# Fitting a minibinder to WhiB5

The target is WhiB5, a transcriptional regulator from Mycobacterium tuberculosis: MAHPCATDPELWFGYPDDDGSDGAAKARAYERSATQARIQCLRRCPLLQQRRCAQHAVEHRVEYGVWAGIKLPGGQYRKREQLAAAHDVLRRIAGGEINSRQLPDNAALLARNEGLEVTPVPGVVVHLPIAQVGPQPAA

The starting binder has 92 residues: SNLSPEEKARRLLSLAFEKVEELPFREANYAVVELRLDGGRSLRFFFFFDEKGRIIEIGLLFIVNGKPYYLLQEDSLKNFPEKLKKFLRSVQ

Computed backbone of the complex, before any changes:
Amino acid sequence: MAHPCATDPELWFGYPDDDGSDGAAKARAYERSATQARIQCLRRCPLLQQRRCAQHAVEHRVEYGVWAGIKLPGGQYRKREQLAAAHDVLRRIAGGEINSRQLPDNAALLARNEGLEVTPVPGVVVHLPIAQVGPQPAA
Amino acid sequence: SNLSPEEKARRLLSLAFEKVEELPFREANYAVVELRLDGGRSLRFFFFFDEKGRIIEIGLLFIVNGKPYYLLQEDSLKNFPEKLKKFLRSVQ
């Protein structure tokens, strides 16, 4: 099973297919897709898996995608300092110094309800992951 | 009339676990349970499951007026209740 923390290339090669939209619309769609990958990575990966994903990205000098909740900036020379900074963060995650969820931007993503089904009860809101509810046994 | 932080922690954990146990079995899944508190505050619990549906890890996010703080991540369930109690004392 592909974990969101270990980026699926389809998520990052996924500018929307040509539909006649302009480049700004494609860039916004791409950014939304990357944000969804980060949210899923942060919601679904236990700490051990998060560390493994971060270690993999560092060991293989990965330049693209979402790894352990971190969006990599790409391999362009002008982004080399951003890439180095991202890899420094990934090394800290891989080493267990930090949890990716502790980063303020990632904590903000975890606070979103996008993709969760809300069940309102007095004093309690239960969020169910829509894509993770499996088949129910026959009643 | 006012509950101690210890009693609040016990009740919040009991409620969160009750709601998680009501969910359908999910292999290698997660669940989010949010308990609303007063003053625009809430606790958002993240539960992580193994393939047998057992809880293996709990994360906790504290939200104040929409601003989140990541507080806890525990891969040992036995330590989580005491850490929650300590946190609740700190915000009373």

The site has three parts. Target residues R43 to L47 meet the binder's Y30, F48, I56 and E57. A largely helical target stretch, N99 to N113, lies against binder strands 2 to 4, and a long target loop beyond it runs alongside strand 1.

Every structure here is computed, and every effect on binding is a model's estimate rather than a measurement. Each trial starts from the best design so far and is compared with it. Replacements are carried forward only where stated.

## Across the binder's sheet

Problem: Binder E57, on strand 3, touches target P46 and L47 and hydrogen-bonds to the L47 backbone. What does E57->I do?

Solution: It is predicted to destabilize the complex severely, and the model finds no reliable placement for the binder. Isoleucine's side chain cannot hydrogen-bond, so the replacement probably removes an anchor.

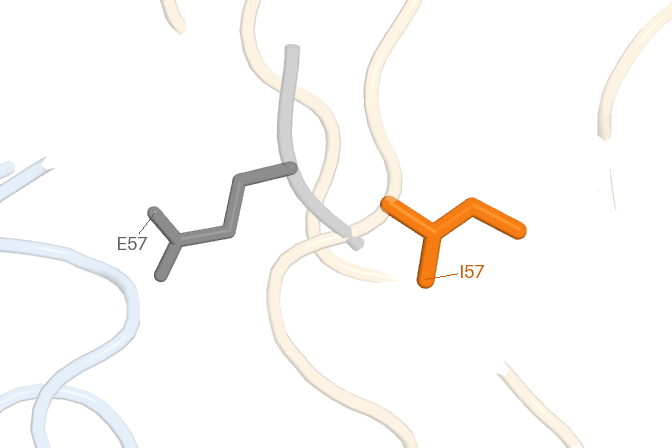
E57->I is shown with the old side chain gray and the new one orange; target residues, blue in close-ups, are too distant to appear. Here and below, any dashes link polar atoms that lie close in one sampled model; the text counts only contacts that most of the models share.

Problem: Binder F46, on strand 2, rests against target L110. How does F46->I fare?

Solution: The prediction is essentially unchanged. The binder shifts, but I46 still reaches L110, suggesting that this hydrophobic contact does not require a ring.

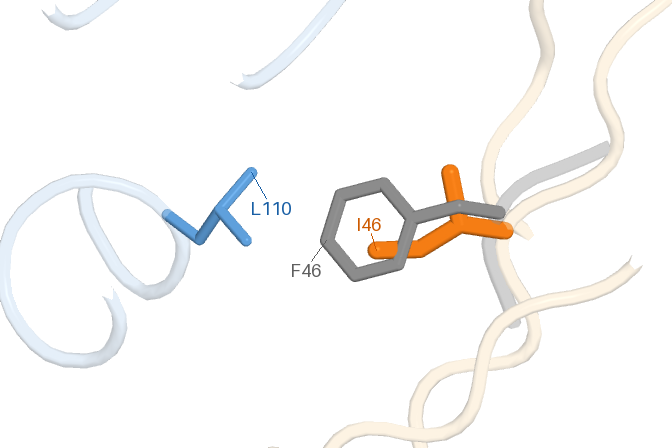
F46->I is shown beside target L110.

Problem: Binder L72, on strand 4, has no consistent contact with the target. What follows from L72->P?

Solution: It comes out ahead in the prediction and is kept. The binder repositions, with P72 against target Q102, while binder Q73 leaves target L47. Proline restricts the backbone, which may hold this part of the strand in a shape that suits the target helix.

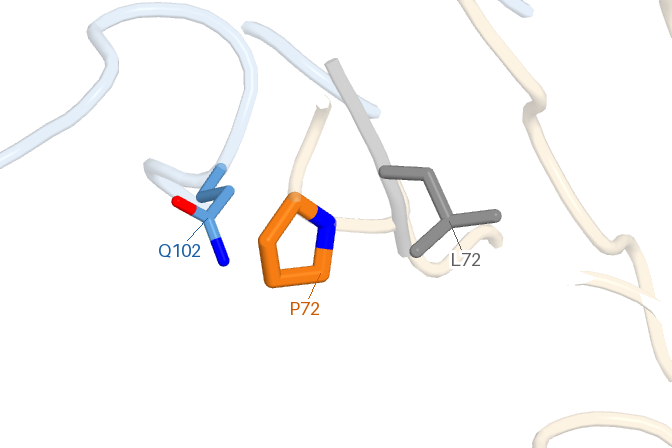
L72->P is shown with target Q102.

Problem: Binder L35, on strand 1, leans on target V124. What happens with L35->F?

Solution: This is a predicted gain, and F35 is carried forward. It still meets V124, and elsewhere binder Y30 adds a hydrogen bond to target R43. The broader ring plausibly covers the hydrophobic loop more fully than leucine does.

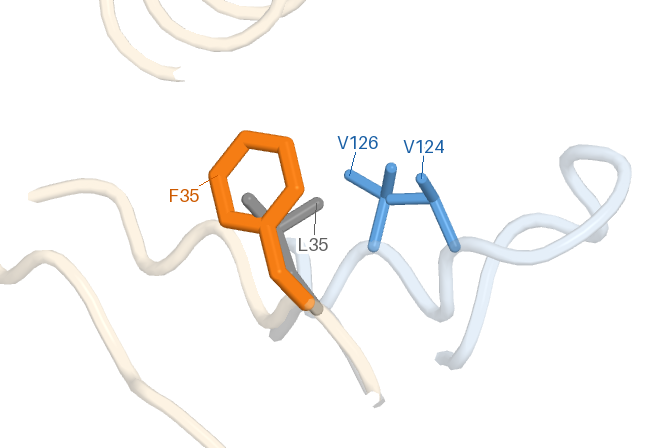
L35->F is shown near target V124 and V126.

## Helix 2 and the patch around target R43

Problem: Binder D75, in helix 2, has no regular partner on the target. Does D75->E matter?

Solution: The two designs are about level in the prediction. The longer side chain reaches target Q102 with a hydrogen bond, but binder L61 and P68 lose contact with target A107 and A111, respectively. These changes may cancel out.

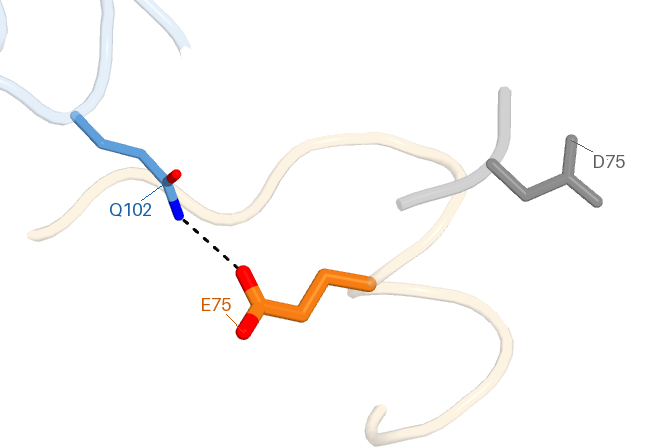
D75->E is shown with target Q102.

Problem: Binder F48 lies against target R43 through P46 and R101, while binder Y69, D75 and L77 make no lasting target contact. What is the joint effect of F48->W, Y69->E, D75->E and L77->P?

Solution: The set comes out behind in the prediction. In a shifted pose, W48 hydrogen-bonds to the target R43 backbone and retains P46 and R101, while the other three stay unengaged. Proline could disturb helix 2, but this trial cannot single out a cause.

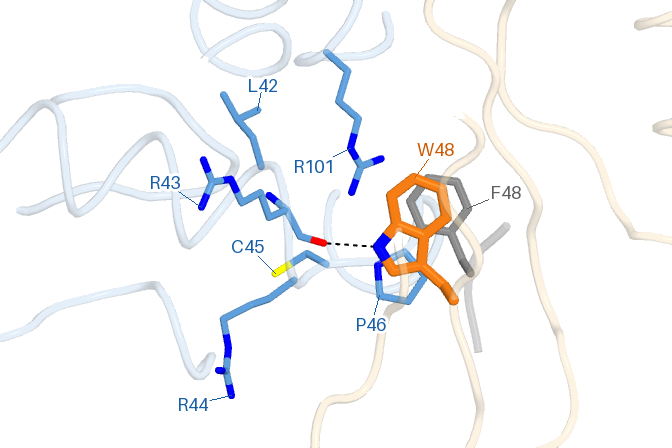
F48->W is shown among target R43, R44, P46 and R101.

## The strand edge and the target loop

Problem: Binder V32 touches target L116 and H127 and pairs its backbone with that of H127. How does the complex respond to V32->H?

Solution: The result is a large predicted loss. H32 now sits against target V121 and G123, pairing its backbone with P122 and V124. The more polar histidine may favor a less suitable alignment of the loop, though the contacts alone do not explain the size of the loss.

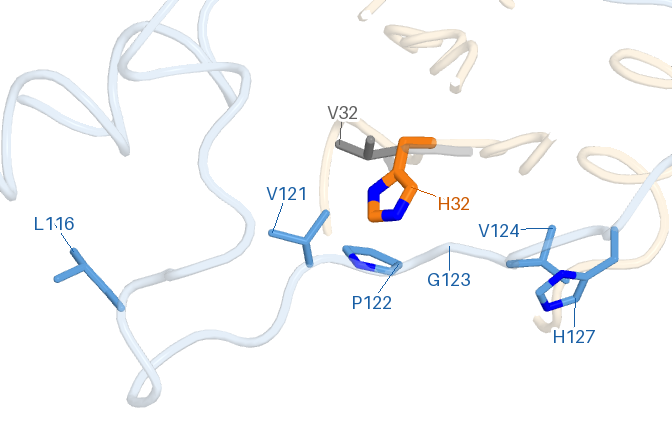
V32->H is shown with target L116, V121 through V124, and H127.

## Hydrophobic contacts on strands 3 and 4

Problem: Binder I63 only grazes target A111. What comes of I63->Y?

Solution: It falls far behind in the prediction, with no dependable bound arrangement. Tyrosine may be too long for the space beside the target helix, but there are no trustworthy new contacts to check that against.

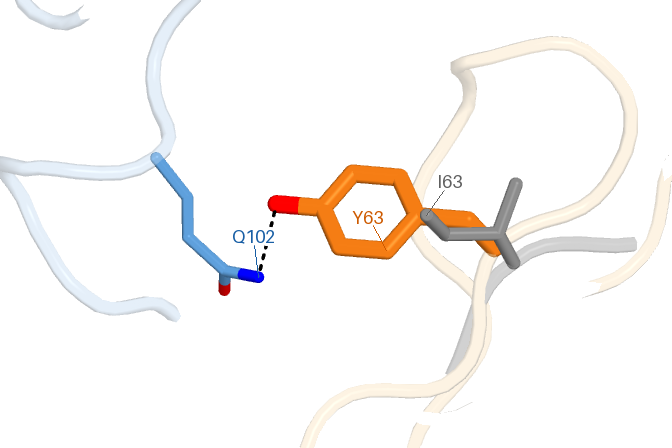
I63->Y is shown with target Q102.

Problem: Binder P68 covers target A107, A108 and A111. What does P68->A change?

Solution: There is no clear predicted gain or loss. A68 retains only A107, while the binder moves and its helix 1 finds new contacts on the target loop, which may compensate.

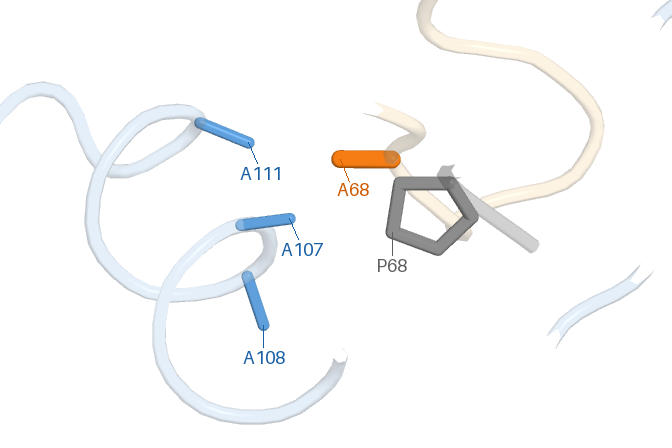
P68->A is shown facing target A107, A108 and A111.

Problem: Binder I56 sits against target P46. Where does I56->V leave the design?

Solution: It stays about even in the prediction. Valine still touches P46, so the extra carbon of isoleucine seems dispensable.

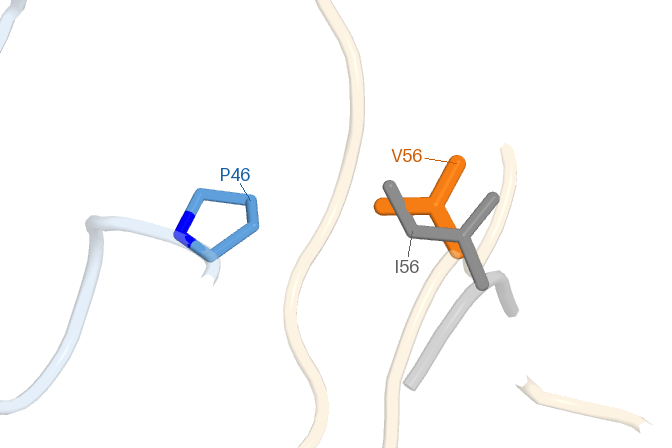
I56->V is shown next to target P46.

## Strands 1 and 2

Problem: Binder F46 touches target L110, binder F48 meets target R43 through P46 and R101, and binder L37 and D75 lack consistent contacts. What do L37->F, F46->W, F48->W and D75->E do together?

Solution: They are predicted to stabilize the complex slightly, and all four are kept. W46 spans target R43, L110 and L116. W48 hydrogen-bonds to the target R43 backbone while touching P46 and R101, E75 bonds to target Q102, and F37 stays unengaged.

The pose also shifts, leaving strand 1 paired with an earlier part of the target loop. Tryptophan offers both a broad surface and a hydrogen-bond donor, which may suit this mixed patch, but the credit belongs to the set.

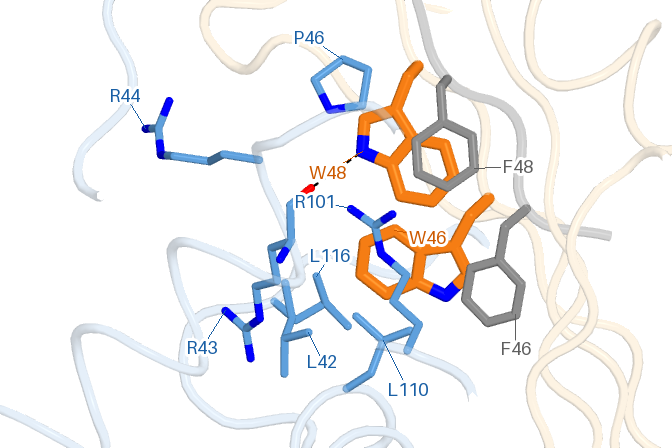
F48->W and F46->W are shown with target R43, P46, R101, L110 and L116.

Problem: Binder V32 now touches target V118 and pairs with T119, and binder R44 hydrogen-bonds to target A111 and N113. Binder V33 brushes target T119 and V121, as binder Q92 does V124 to V126. How do V32->W, V33->I, R44->M and Q92->M fare?

Solution: The prediction hardly moves. W32 pairs with the target backbone at P122 and V124 and hydrogen-bonds to N113, which M44 only skims. I33 meets target V124, and M92 meets target A131. New contacts along the realigned loop may offset the arginine's lost hydrogen bonds.

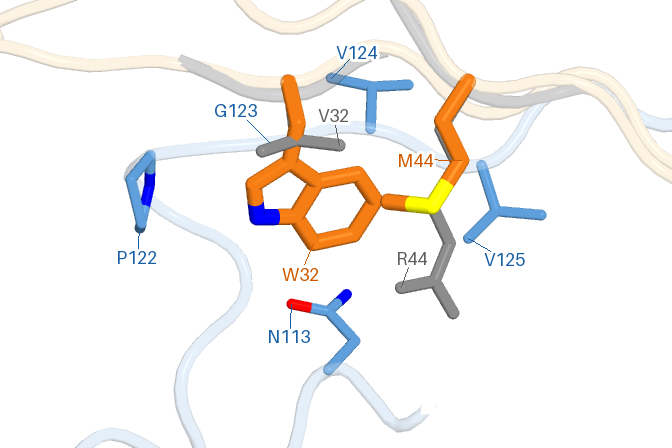
V32->W and R44->M are shown with target N113 and P122 through V125.

## Helix 1 and the face of the sheet

Problem: Binder L12, in helix 1, makes no persistent target contact. What is the effect of L12->Y?

Solution: Predicted binding is much the same. The pose shifts, but tyrosine also finds no regular partner, which probably explains the indifference.

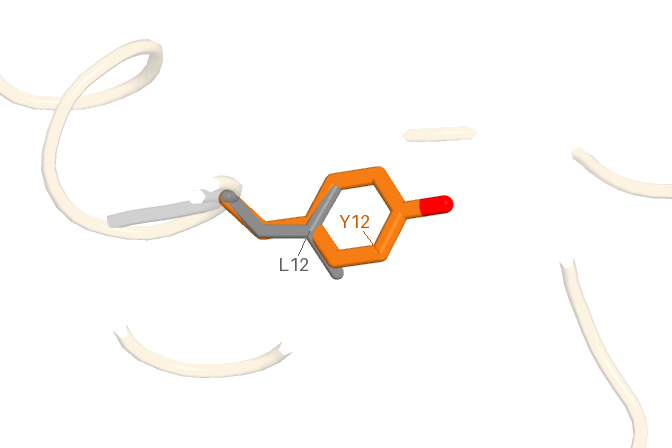
L12->Y is shown with no target residue near enough to draw.

Problem: Binder V32 meets target V118 and T119, and binder E57 holds target P46 and L47. Binder Y70 touches target R101, Q102 and L110, while binder Q92 grazes the target loop. What happens with V32->F, E57->I, Y70->I and Q92->I?

Solution: Together they bring a large predicted loss, and the binder cannot be placed with confidence. E57->I does the same alone in an earlier design, so it is the likeliest cause. The other three cannot be judged separately.

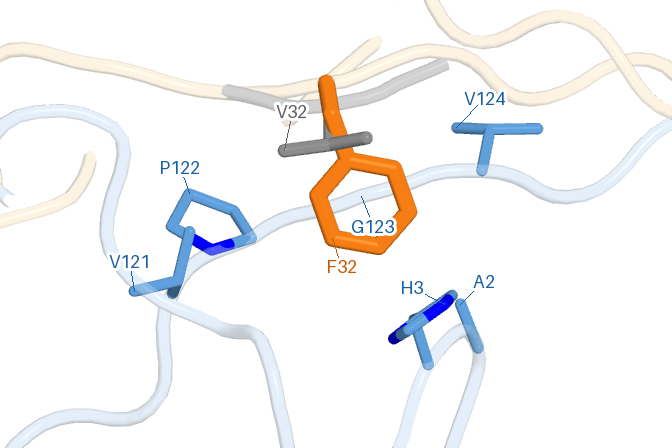
V32->F is shown with target A2, H3 and V121 through V124.

Problem: Binder Y69, on strand 4, does not consistently reach the target. What does Y69->E do by itself?

Solution: It roughly ties in the prediction. Binder Y70 and E75 lose their hydrogen bonds to target Q102 as the pose shifts, while contacts appear at target L128 and Q132. E69 stays unengaged, which may be why its charge is tolerated.

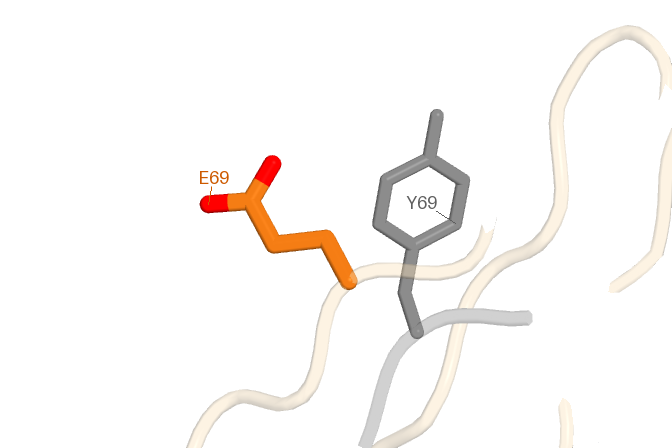
Y69->E is shown without any target residue in range.

## The sheet and its rim

Problem: Binder L3 skims target V126, and binder N29 hydrogen-bonds to the backbone of target R44. The binder's own R44 bonds to target A111 and N113, and its Y70 meets target R101, Q102 and L110. How do L3->Y, N29->S, R44->K and Y70->F turn out?

Solution: They are predicted to destabilize the complex. K44 preserves the arginine's hydrogen bonds, but S29 switches to target Q132 and Y3 has no regular partner. F70 keeps its backbone bond to target Q102 but no longer nestles against it. Looser contact at target R44 or Q102 may be responsible, though neither change is isolated.

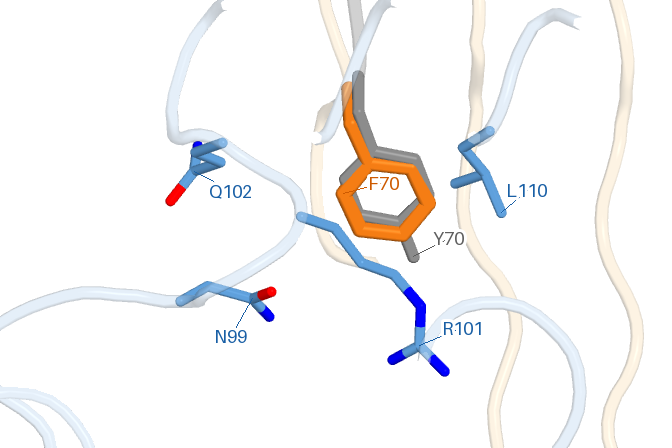
Y70->F is shown with target N99, R101, Q102 and L110.

Problem: Binder R11, in helix 1, has no stable contact with the target. How does R11->I compare?

Solution: The replacement is about neutral in the prediction. Contacts appear elsewhere on the target loop, but I11 makes none consistently, so the charge here seems to matter little.

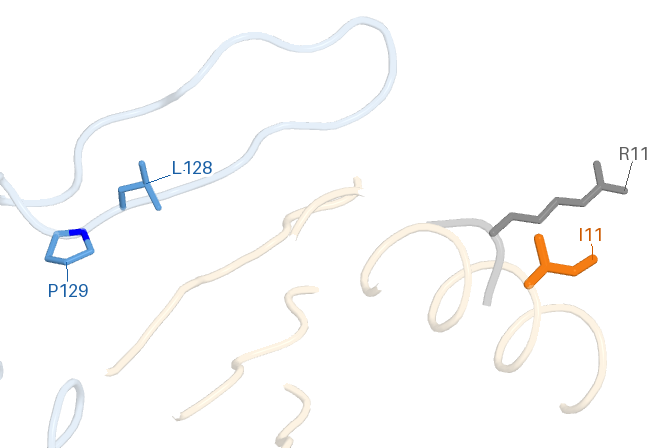
R11->I is shown with target L128 and P129.

Problem: Binder K19 touches target V121, and binder N29 and E75 hydrogen-bond to target R44 and Q102, respectively. Binder W48 engages target R43, P46 and R101. What results from K19->W, N29->F, W48->M and E75->H?

Solution: The variant comes out far behind in the prediction, without a credible bound pose. Replacing several hydrogen-bonding residues, including the ring at 48, probably removes too much support, but the blame cannot be divided.

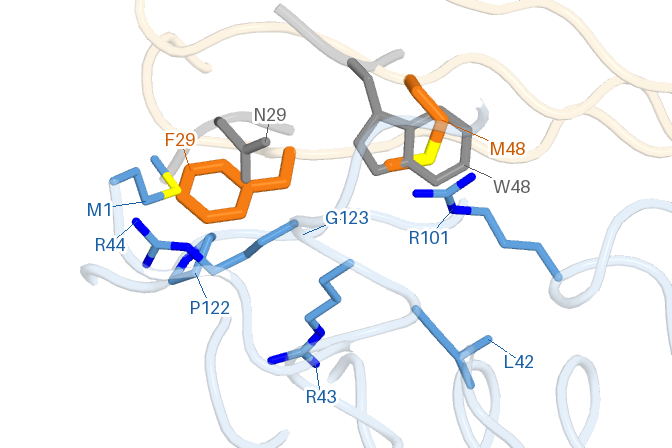
W48->M and N29->F are shown with target L42, R43, R44 and R101.

## What WhiB5 wants from a binder

The best design overall carries L35->F, L37->F, F46->W, F48->W, L72->P and D75->E, and comes out far ahead of the start in the prediction, with a confidently modelled interface.

Its sequence is: SNLSPEEKARRLLSLAFEKVEELPFREANYAVVEFRFDGGRSLRFWFWFDEKGRIIEIGLLFIVNGKPYYLPQEESLKNFPEKLKKFLRSVQ

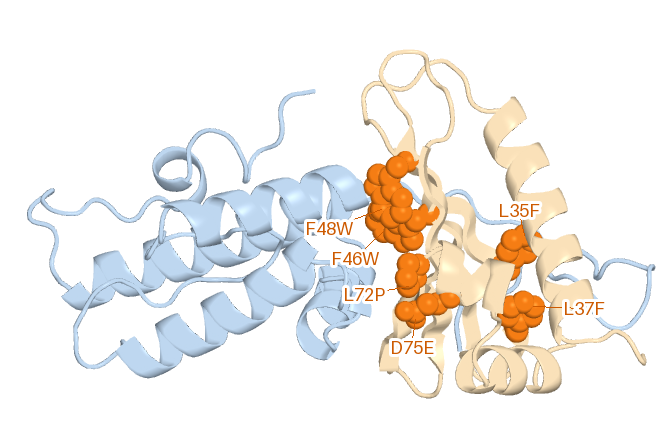
The whole complex is shown with the target pale blue, the binder pale orange and the side chains that differ from the start as orange spheres.

The predictions favor a hydrophobic sheet face held in place by hydrogen bonds to the target's backbone. Binder position 57 has the clearest polar role, with glutamate bonding to target L47. The individually supported gains are phenylalanine at binder position 35, against the target loop's valines, and proline at 72, against target Q102.

Aromatic residues at binder positions 30, 46, 48 and 70 cover the surface around target R43, P46, R101 and L110. Tryptophans at 46 and 48 are favored only slightly, and only within one combination. Strand 1 pairs with the target loop in more than one alignment, so its exact partners are less certain.

The predictions argue against isoleucine at binder position 57, tyrosine at 63 and histidine at 32, although tryptophan at 32 is tolerated alongside other replacements. They also discourage replacing several hydrogen-bonding residues at once. There is more freedom at 11, 12 and 69, which lack consistent target contacts, and room for a smaller nonpolar side chain at 56 or 68.